Reading a minibinder interface, one step at a time

The target is an AraC-like DNA-binding protein from Chryseobacterium rhizosphaerae, possibly just one domain of it.

Target sequence: MAYTEKIIEQIKQGTVDIPVNGIDELRKPFKISLSKFKRDFKRETGTTARDYLIVKKIELARRFKVEDLVLTISEVVLKIGWDLSERQFANLFREKYGLTFGGKAI

The site combines helical residues (R62, K65, V66, F93 and E95 to Y97) with loop residues (L69, V70 and G98 to A105). The binder has 68 residues and faces this site with its first and third helices.

Starting binder: SNAMWALFFETERIVDNGGYSESNLEKLIRIVRENGMTKEEVEAVFKALEKLDPKYGIFKEPVLEAVQ

Computed backbone of the complex, before any changes:
Amino acid sequence: MAYTEKIIEQIKQGTVDIPVNGIDELRKPFKISLSKFKRDFKRETGTTARDYLIVKKIELARRFKVEDLVLTISEVVLKIGWDLSERQFANLFREKYGLTFGGKAI
Amino acid sequence: SNAMWALFFETERIVDNGGYSESNLEKLIRIVRENGMTKEEVEAVFKALEKLDPKYGIFKEPVLEAVQ
């Protein structure tokens, strides 16, 4: 298994526990330079590791919303281990799903 | 609103598991009517669903026709 596939699996299994701002640290046990990691990850997945993790956290937030329709942004960012701003969460969630987290159009 | 996400999630579940039927349509219409959803809200939900996959639009027209 290529090291990028191992990192992808780590992201899938550890979506909550990996901070977005710490995603590049996943390369260190493999002794891969930052520039090589970015190049390899993008080649393998078509996206950056940062954006890949963000998408996984946003998808997880949606799954929590299914279970609790009144869940708020301030609550869900805790559940998904979101280390960026709530404004960034709100914008990215709306961009992906076409509705705000609170269930509004636009 | 909870109504828009309720319609969104139920449509997704129905399409993924069973597809079009009159009983499935009635479930979605019930959500719309019980929550007093407007045509604009229903349109926004289906726009968001179709962004994920066009297959989720199979209930759009009959649900919109049921909006009062």

All structures and binding effects here are computed, and none has been measured. Each step makes substitutions in the binder and is compared with the parent, the leading design at that point.

Is K to Y at position 51 a good or bad idea for binding?

Result: A bad idea; predicted binding drops. The binder's K51, in helix 3, only grazes the target's E95 and K96, and tyrosine does the same. Losing a positive charge near E95 might matter, but the contacts do not explain the drop.

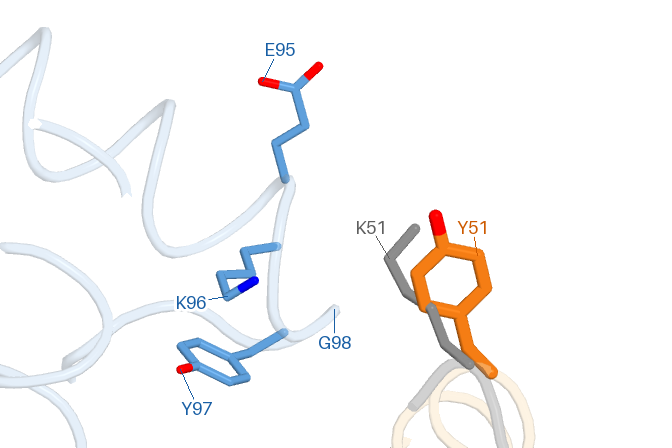
K to Y at position 51 near target E95, K96, Y97 and G98, with the old side chain gray, the new one orange and target residues blue. Each close-up shows one of several predicted models, with close polar atoms joined by dashes; the text follows the consensus of the predictions, so the two can differ.

Do W to T at position 5 and L to M at position 52 leave binding unchanged?

Result: No, predicted binding falls sharply, and the binder cannot be placed reliably. In the parent, W5 of helix 1 nestles among the target's K65, F93, L99 and G103 and hydrogen-bonds to the backbone of T100 and F101. The binder's L52, in helix 3, rests against target Y97. Threonine is probably too small to replace the indole ring, though either substitution could contribute.

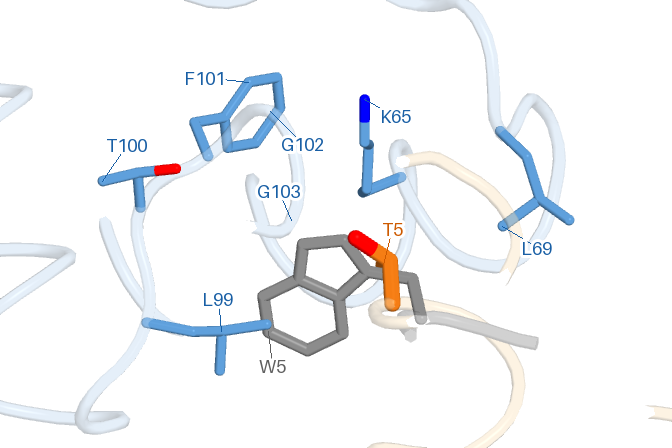
W to T at position 5, with target K65, L69 and L99 to G103.

What does M to L at position 4 do to binding?

Result: It enhances predicted binding, and this variant becomes the parent. Methionine in helix 1 lies against the target's G103, K104 and A105. Leucine keeps these contacts and adds L99, so its branched hydrocarbon seems to fit this loop more snugly.

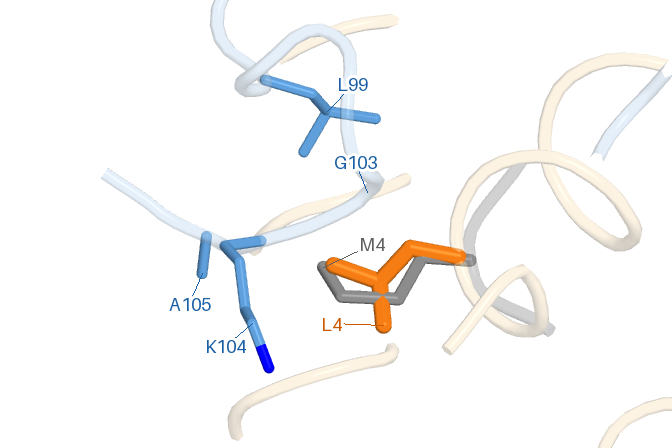
M to L at position 4, with target L99, G103, K104 and A105.

If the binder carried S to T at position 1 and A to L at position 48, would binding get stronger?

Result: No, it is predicted to weaken greatly. Position 1, at the binder's tip, touches the target only lightly either way. Leucine at 48 meets target G98 and L99 as alanine does, but helix 3 loses its other holds: binder A44 on target A105, K51 on K96 and L52 on Y97. The larger side chain may prop the helix away, although this step does not isolate it.

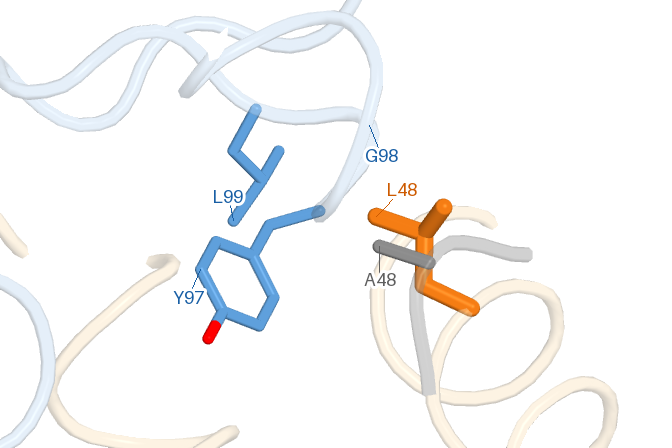
A to L at position 48, with target Y97, G98 and L99.

Is the variant with L to E at position 4 and F to L at position 9 worth pursuing?

Result: No, it is predicted to bind far worse. Glutamate gains a hydrogen bond to the target's A105 backbone but keeps only G103 of leucine's packing partners. In helix 1, F9 spans target R62, K65, V66 and L69, whereas leucine reaches just V66. The binder's W5 also loses its bond to target T100. New contacts by binder S1 and F8 apparently cannot offset these losses.

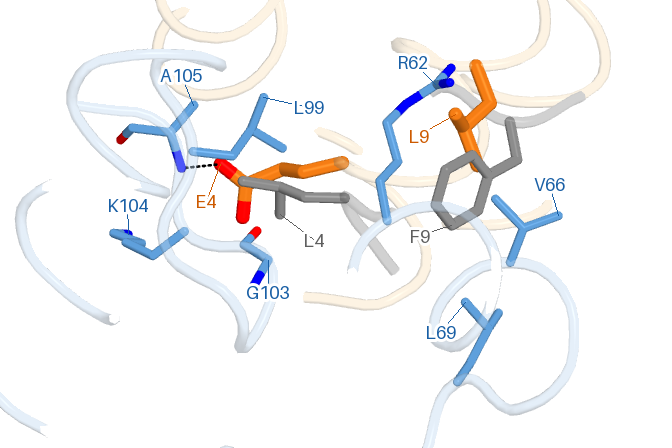
L to E at position 4 and F to L at position 9, with target R62, V66, L69, L99 and G103 to A105.

Would F to Y at position 9 be a good or bad idea?

Result: A bad idea; predicted binding plunges, and no dependable bound arrangement emerges. Tyrosine adds only a hydroxyl to the ring that lies among target R62, K65, V66 and L69. This suggests the patch has no room, or no suitable partner, for a polar tip.

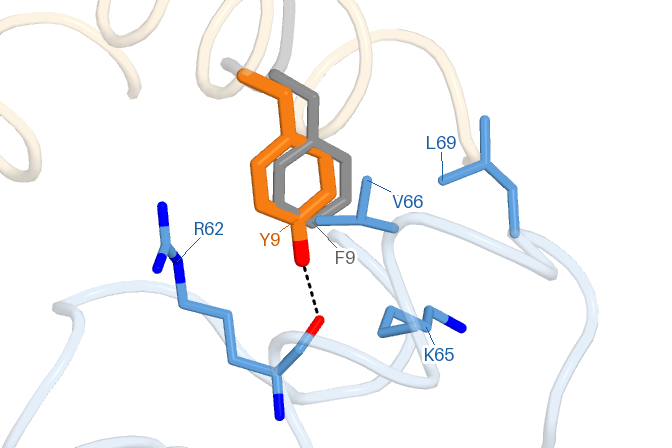
F to Y at position 9, with target R62, K65, V66 and L69.

Does F to Y at position 46 leave binding unchanged?

Result: Yes, predicted binding is about the same, and the parent stays. Neither ring at this helix 3 position makes lasting contact with the target, which probably explains why a hydroxyl is tolerated here. Nearby, binder K51 trades its contact with target K96 for a hydrogen bond to the E95 backbone.

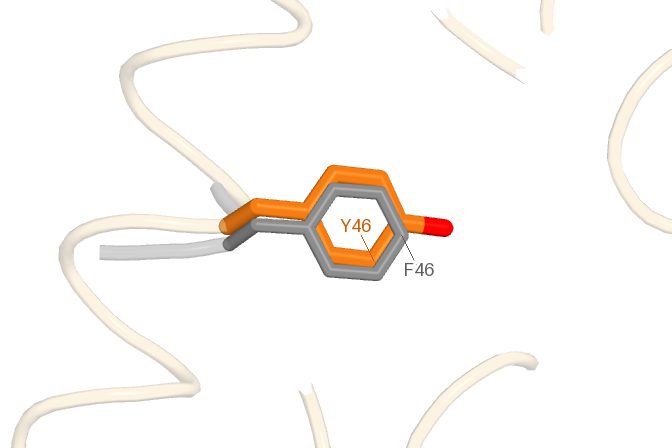
F to Y at position 46, with no target residue close enough to be drawn.

What do A to V at position 3 and L to E at position 4 do to binding?

Result: They severely impair predicted binding. Position 3 stays off the target, while glutamate at 4 gives up target L99, K104 and A105, keeping only G103. Both variants with this glutamate fare badly, pointing to a poor match between a charge and a nonpolar contact. Still, it never appears alone, and valine could unsettle helix 1.

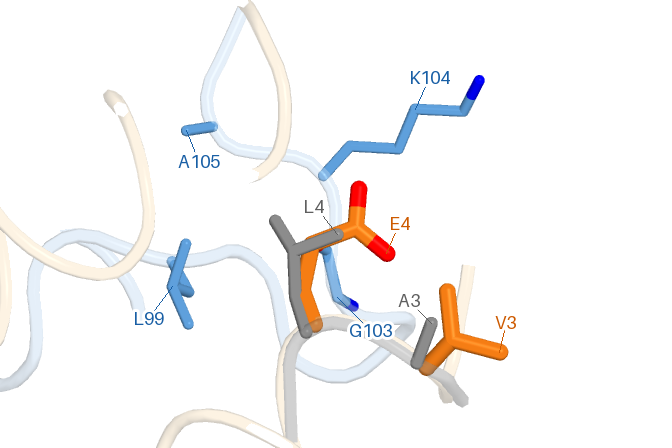
L to E at position 4 and A to V at position 3, with target L99 and G103 to A105.

If the binder carried N to T at position 2, would it bind more strongly?

Result: Yes, binding is predicted to strengthen, and this becomes the parent. At the start of helix 1, asparagine touches target L69, while threonine reaches V70 as well. Its methyl group may suit these greasy neighbors. The binder's S1 also gains a backbone hydrogen bond with target G102, and binder K51 switches from target K96 to the E95 backbone.

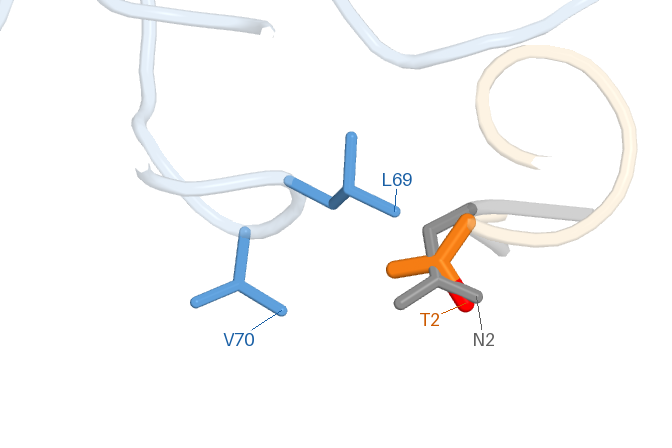
N to T at position 2, with target L69 and V70.

Is F to Y at position 8 worth pursuing?

Result: Not for binding, which is predicted to hold about level, so the parent stays. The binder's F8, in helix 1, leans on target L99, while tyrosine merely brushes R62, Y97 and L99. This looks like a rim position where close contact adds little.

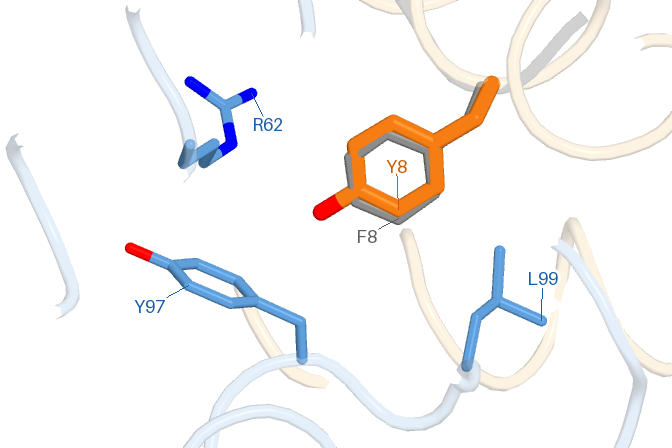
F to Y at position 8, with target R62, Y97 and L99.

Is W to I at position 5 a good or bad idea?

Result: A bad idea; predicted binding collapses, leaving the binder's placement uncertain. This time tryptophan is replaced alone. Isoleucine is hydrophobic, but lacks both the broad ring that meets target K65, F93, L99 and G103 and a side-chain hydrogen-bond donor for the loop backbone. Greasiness alone appears insufficient.

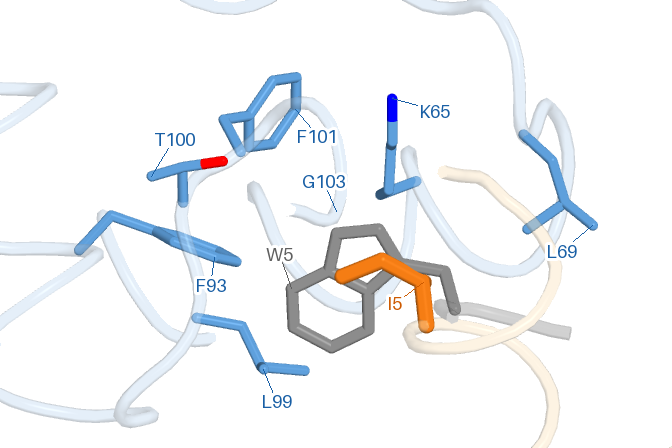
W to I at position 5, with target K65, L69, F93, L99, T100, F101 and G103.

Does A to F at position 48 leave binding unchanged?

Result: No, predicted binding goes down steeply, with no trustworthy model of the complex. Alanine sits against target G98 and L99, where the lack of a glycine side chain lets helix 3 come close. A phenyl ring probably cannot fit, in line with the earlier variant carrying leucine here.

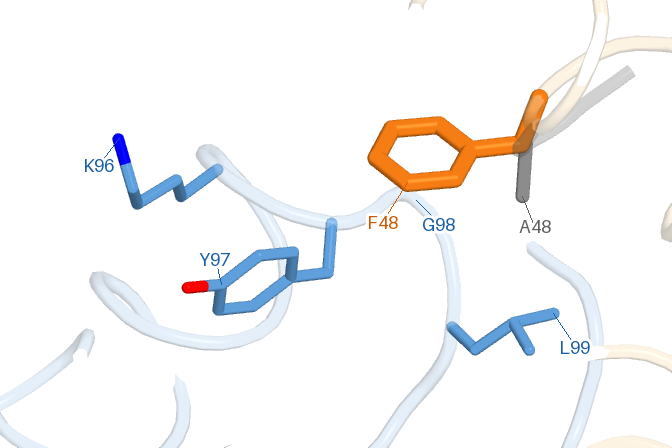
A to F at position 48, with target K96, Y97, G98 and L99.

What does K to L at position 51 do to binding?

Result: It leaves predicted binding about unchanged, and the parent is kept. Lysine's hydrogen bond to the target's E95 backbone gives way to glancing contacts with E95 through G98. Neither that bond nor the charge seems essential, so charge loss alone is an unlikely explanation for tyrosine's earlier drop.

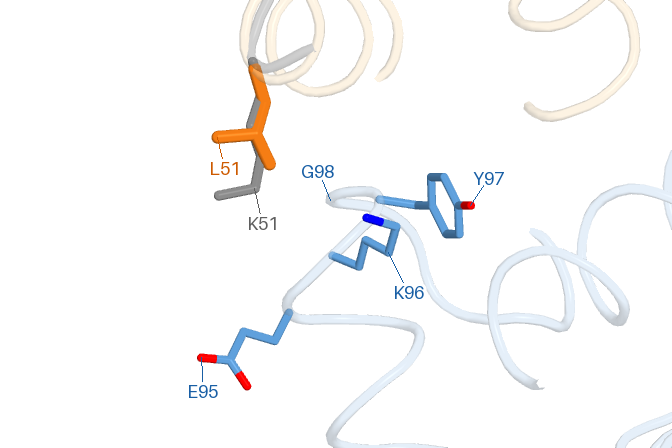
K to L at position 51, with target E95, K96, Y97 and G98.

With T to L at position 2 and E to A at position 10, would binding get stronger?

Result: No, it is predicted to become much weaker. Leucine touches target L69 and V70 just as threonine does, and position 10 in helix 1 stays clear of the target. Elsewhere, binder F8 loses target L99, while binder S1 and K51 gain contacts with target G103 and K96. These shifts do not explain so large a loss or show which substitution causes it.

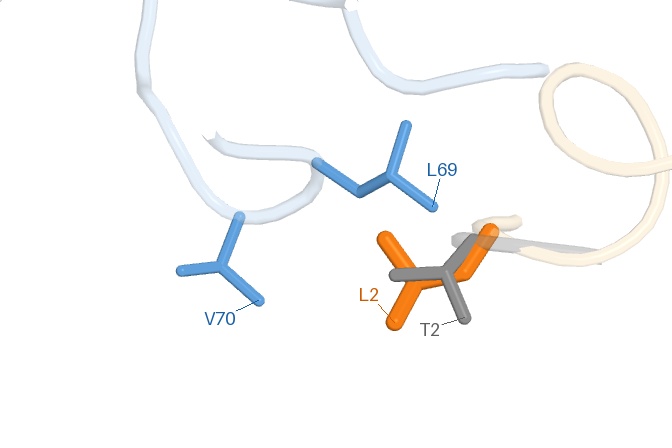
T to L at position 2, with target L69 and V70.

Is E to M at position 12 worth pursuing?

Result: No, it is predicted to bind much worse. The binder's E12, in helix 1, forms a salt bridge with target R62. Methionine still lies against the arginine but cannot balance its charge, the likely cause of the loss. A new backbone hydrogen bond from binder S1 to target G103 does not rescue it.

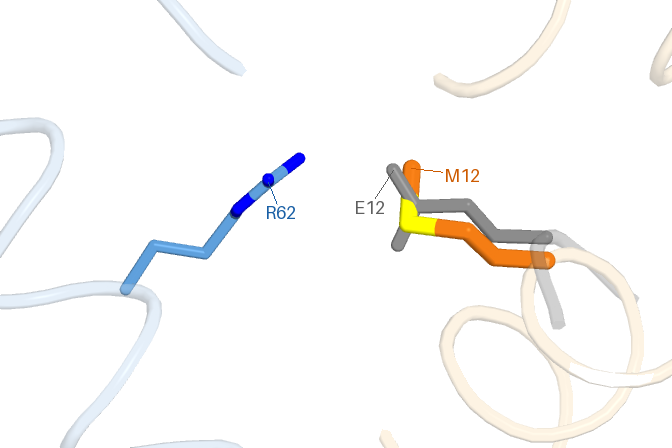
E to M at position 12, with target R62.

Are A to R at position 6 and D to E at position 16 a good or bad idea?

Result: A good idea; predicted affinity rises, and both pass into the new parent. Alanine in helix 1 hardly reaches target L69, whereas arginine settles against it, plausibly using its long hydrocarbon stem. Position 16 stays off the target, though glutamate generally favors helices more than aspartate does. Either could supply the gain, which comes despite binder S1 losing its bond to target G102.

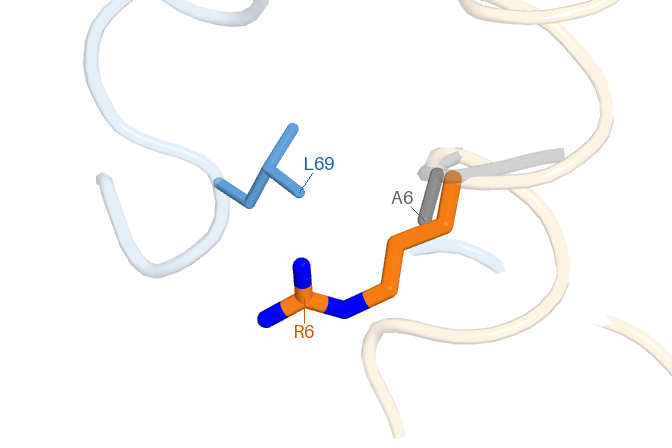
A to R at position 6, with target L69.

Does E to L at position 12 leave binding unchanged?

Result: No, predicted binding goes down heavily. The salt bridge to target R62 shrinks to a faint touch, and binder K51 loses its bond to target E95. As with methionine, a nonpolar side chain seems a poor substitute for the negative charge.

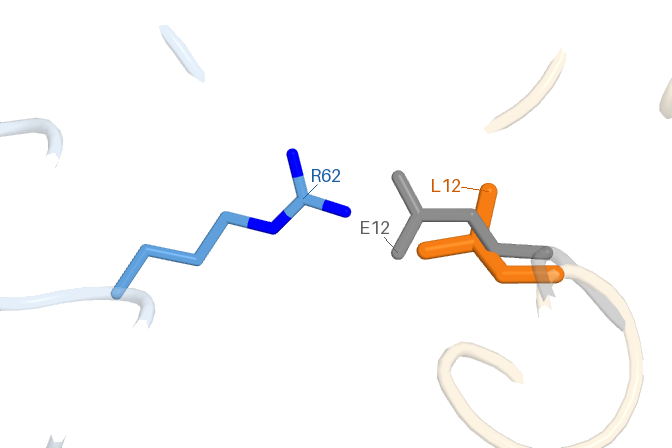
E to L at position 12, with target R62.

What do L to P at position 4 and A to L at position 44 do to binding?

Result: They greatly impair predicted binding. Proline keeps only target G103, dropping L99, K104 and A105, and binder W5 loses G103. In helix 3, leucine at 44 adds target L99 to alanine's contact with A105. Proline may distort helix 1, or leucine may crowd the loop; their effects cannot be separated.

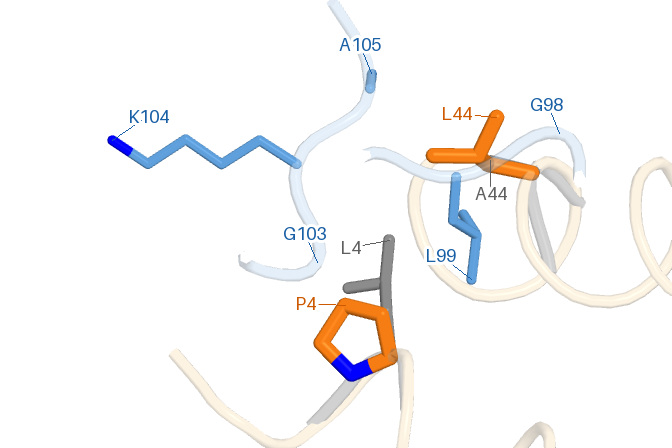
L to P at position 4 and A to L at position 44, with target G98, L99 and G103 to A105.

If the binder carried T to N at position 2, would its binding get stronger?

Result: No, it is predicted to weaken, so threonine stays. In this parent both residues contact only target L69, so reaching V70 cannot be the whole of threonine's advantage. A better local fit is possible, but the contacts do not settle it.

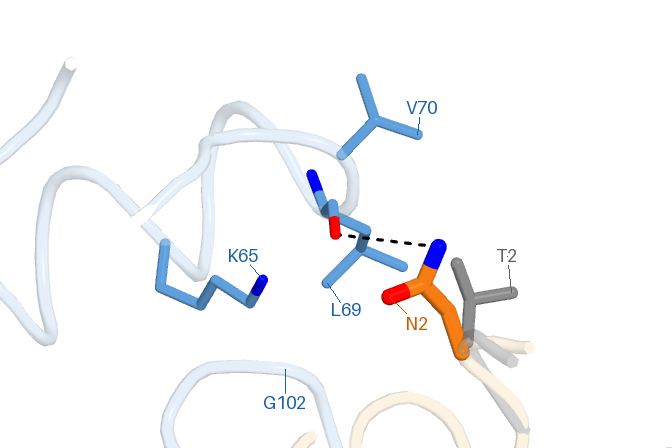
T to N at position 2, with target K65, L69, V70 and G102.

The best design carries N to T at position 2, M to L at position 4, A to R at position 6 and D to E at position 16. It is predicted to bind far better than the start, with a confidently modelled interface.

Final binder: STALWRLFFETERIVENGGYSESNLEKLIRIVRENGMTKEEVEAVFKALEKLDPKYGIFKEPVLEAVQ

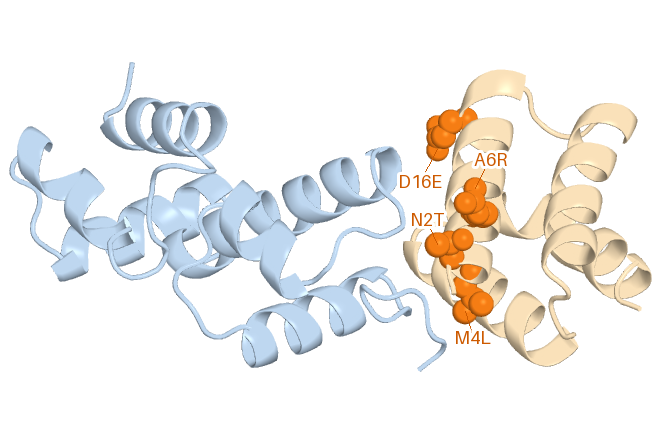
The final complex, with the target pale blue, the binder pale orange and side chains that differ from the start as orange spheres.

The predictions favor a binder whose first helix carries the interface. They call for tryptophan at position 5 to meet the target's F93, L99 and loop backbone, phenylalanine at 9 across target R62, K65, V66 and L69, and glutamate at 12 to pair with target R62. Leucine at 4 suits the target's loop, and threonine at 2 suits its L69. Arginine at 6 is favored too, though only tested alongside glutamate at 16.

On helix 3, the predictions favor a small alanine at 48 against target G98 and L99, while A44 and L52 remain without having been tested alone. Positions 8 and 46 accept tyrosine, and 51 accepts leucine but fares worse with tyrosine. The main things to avoid are a smaller side chain at 5, a hydroxyl on the ring at 9, a nonpolar residue at 12, bulk at 48 and, less certainly, glutamate or proline at 4.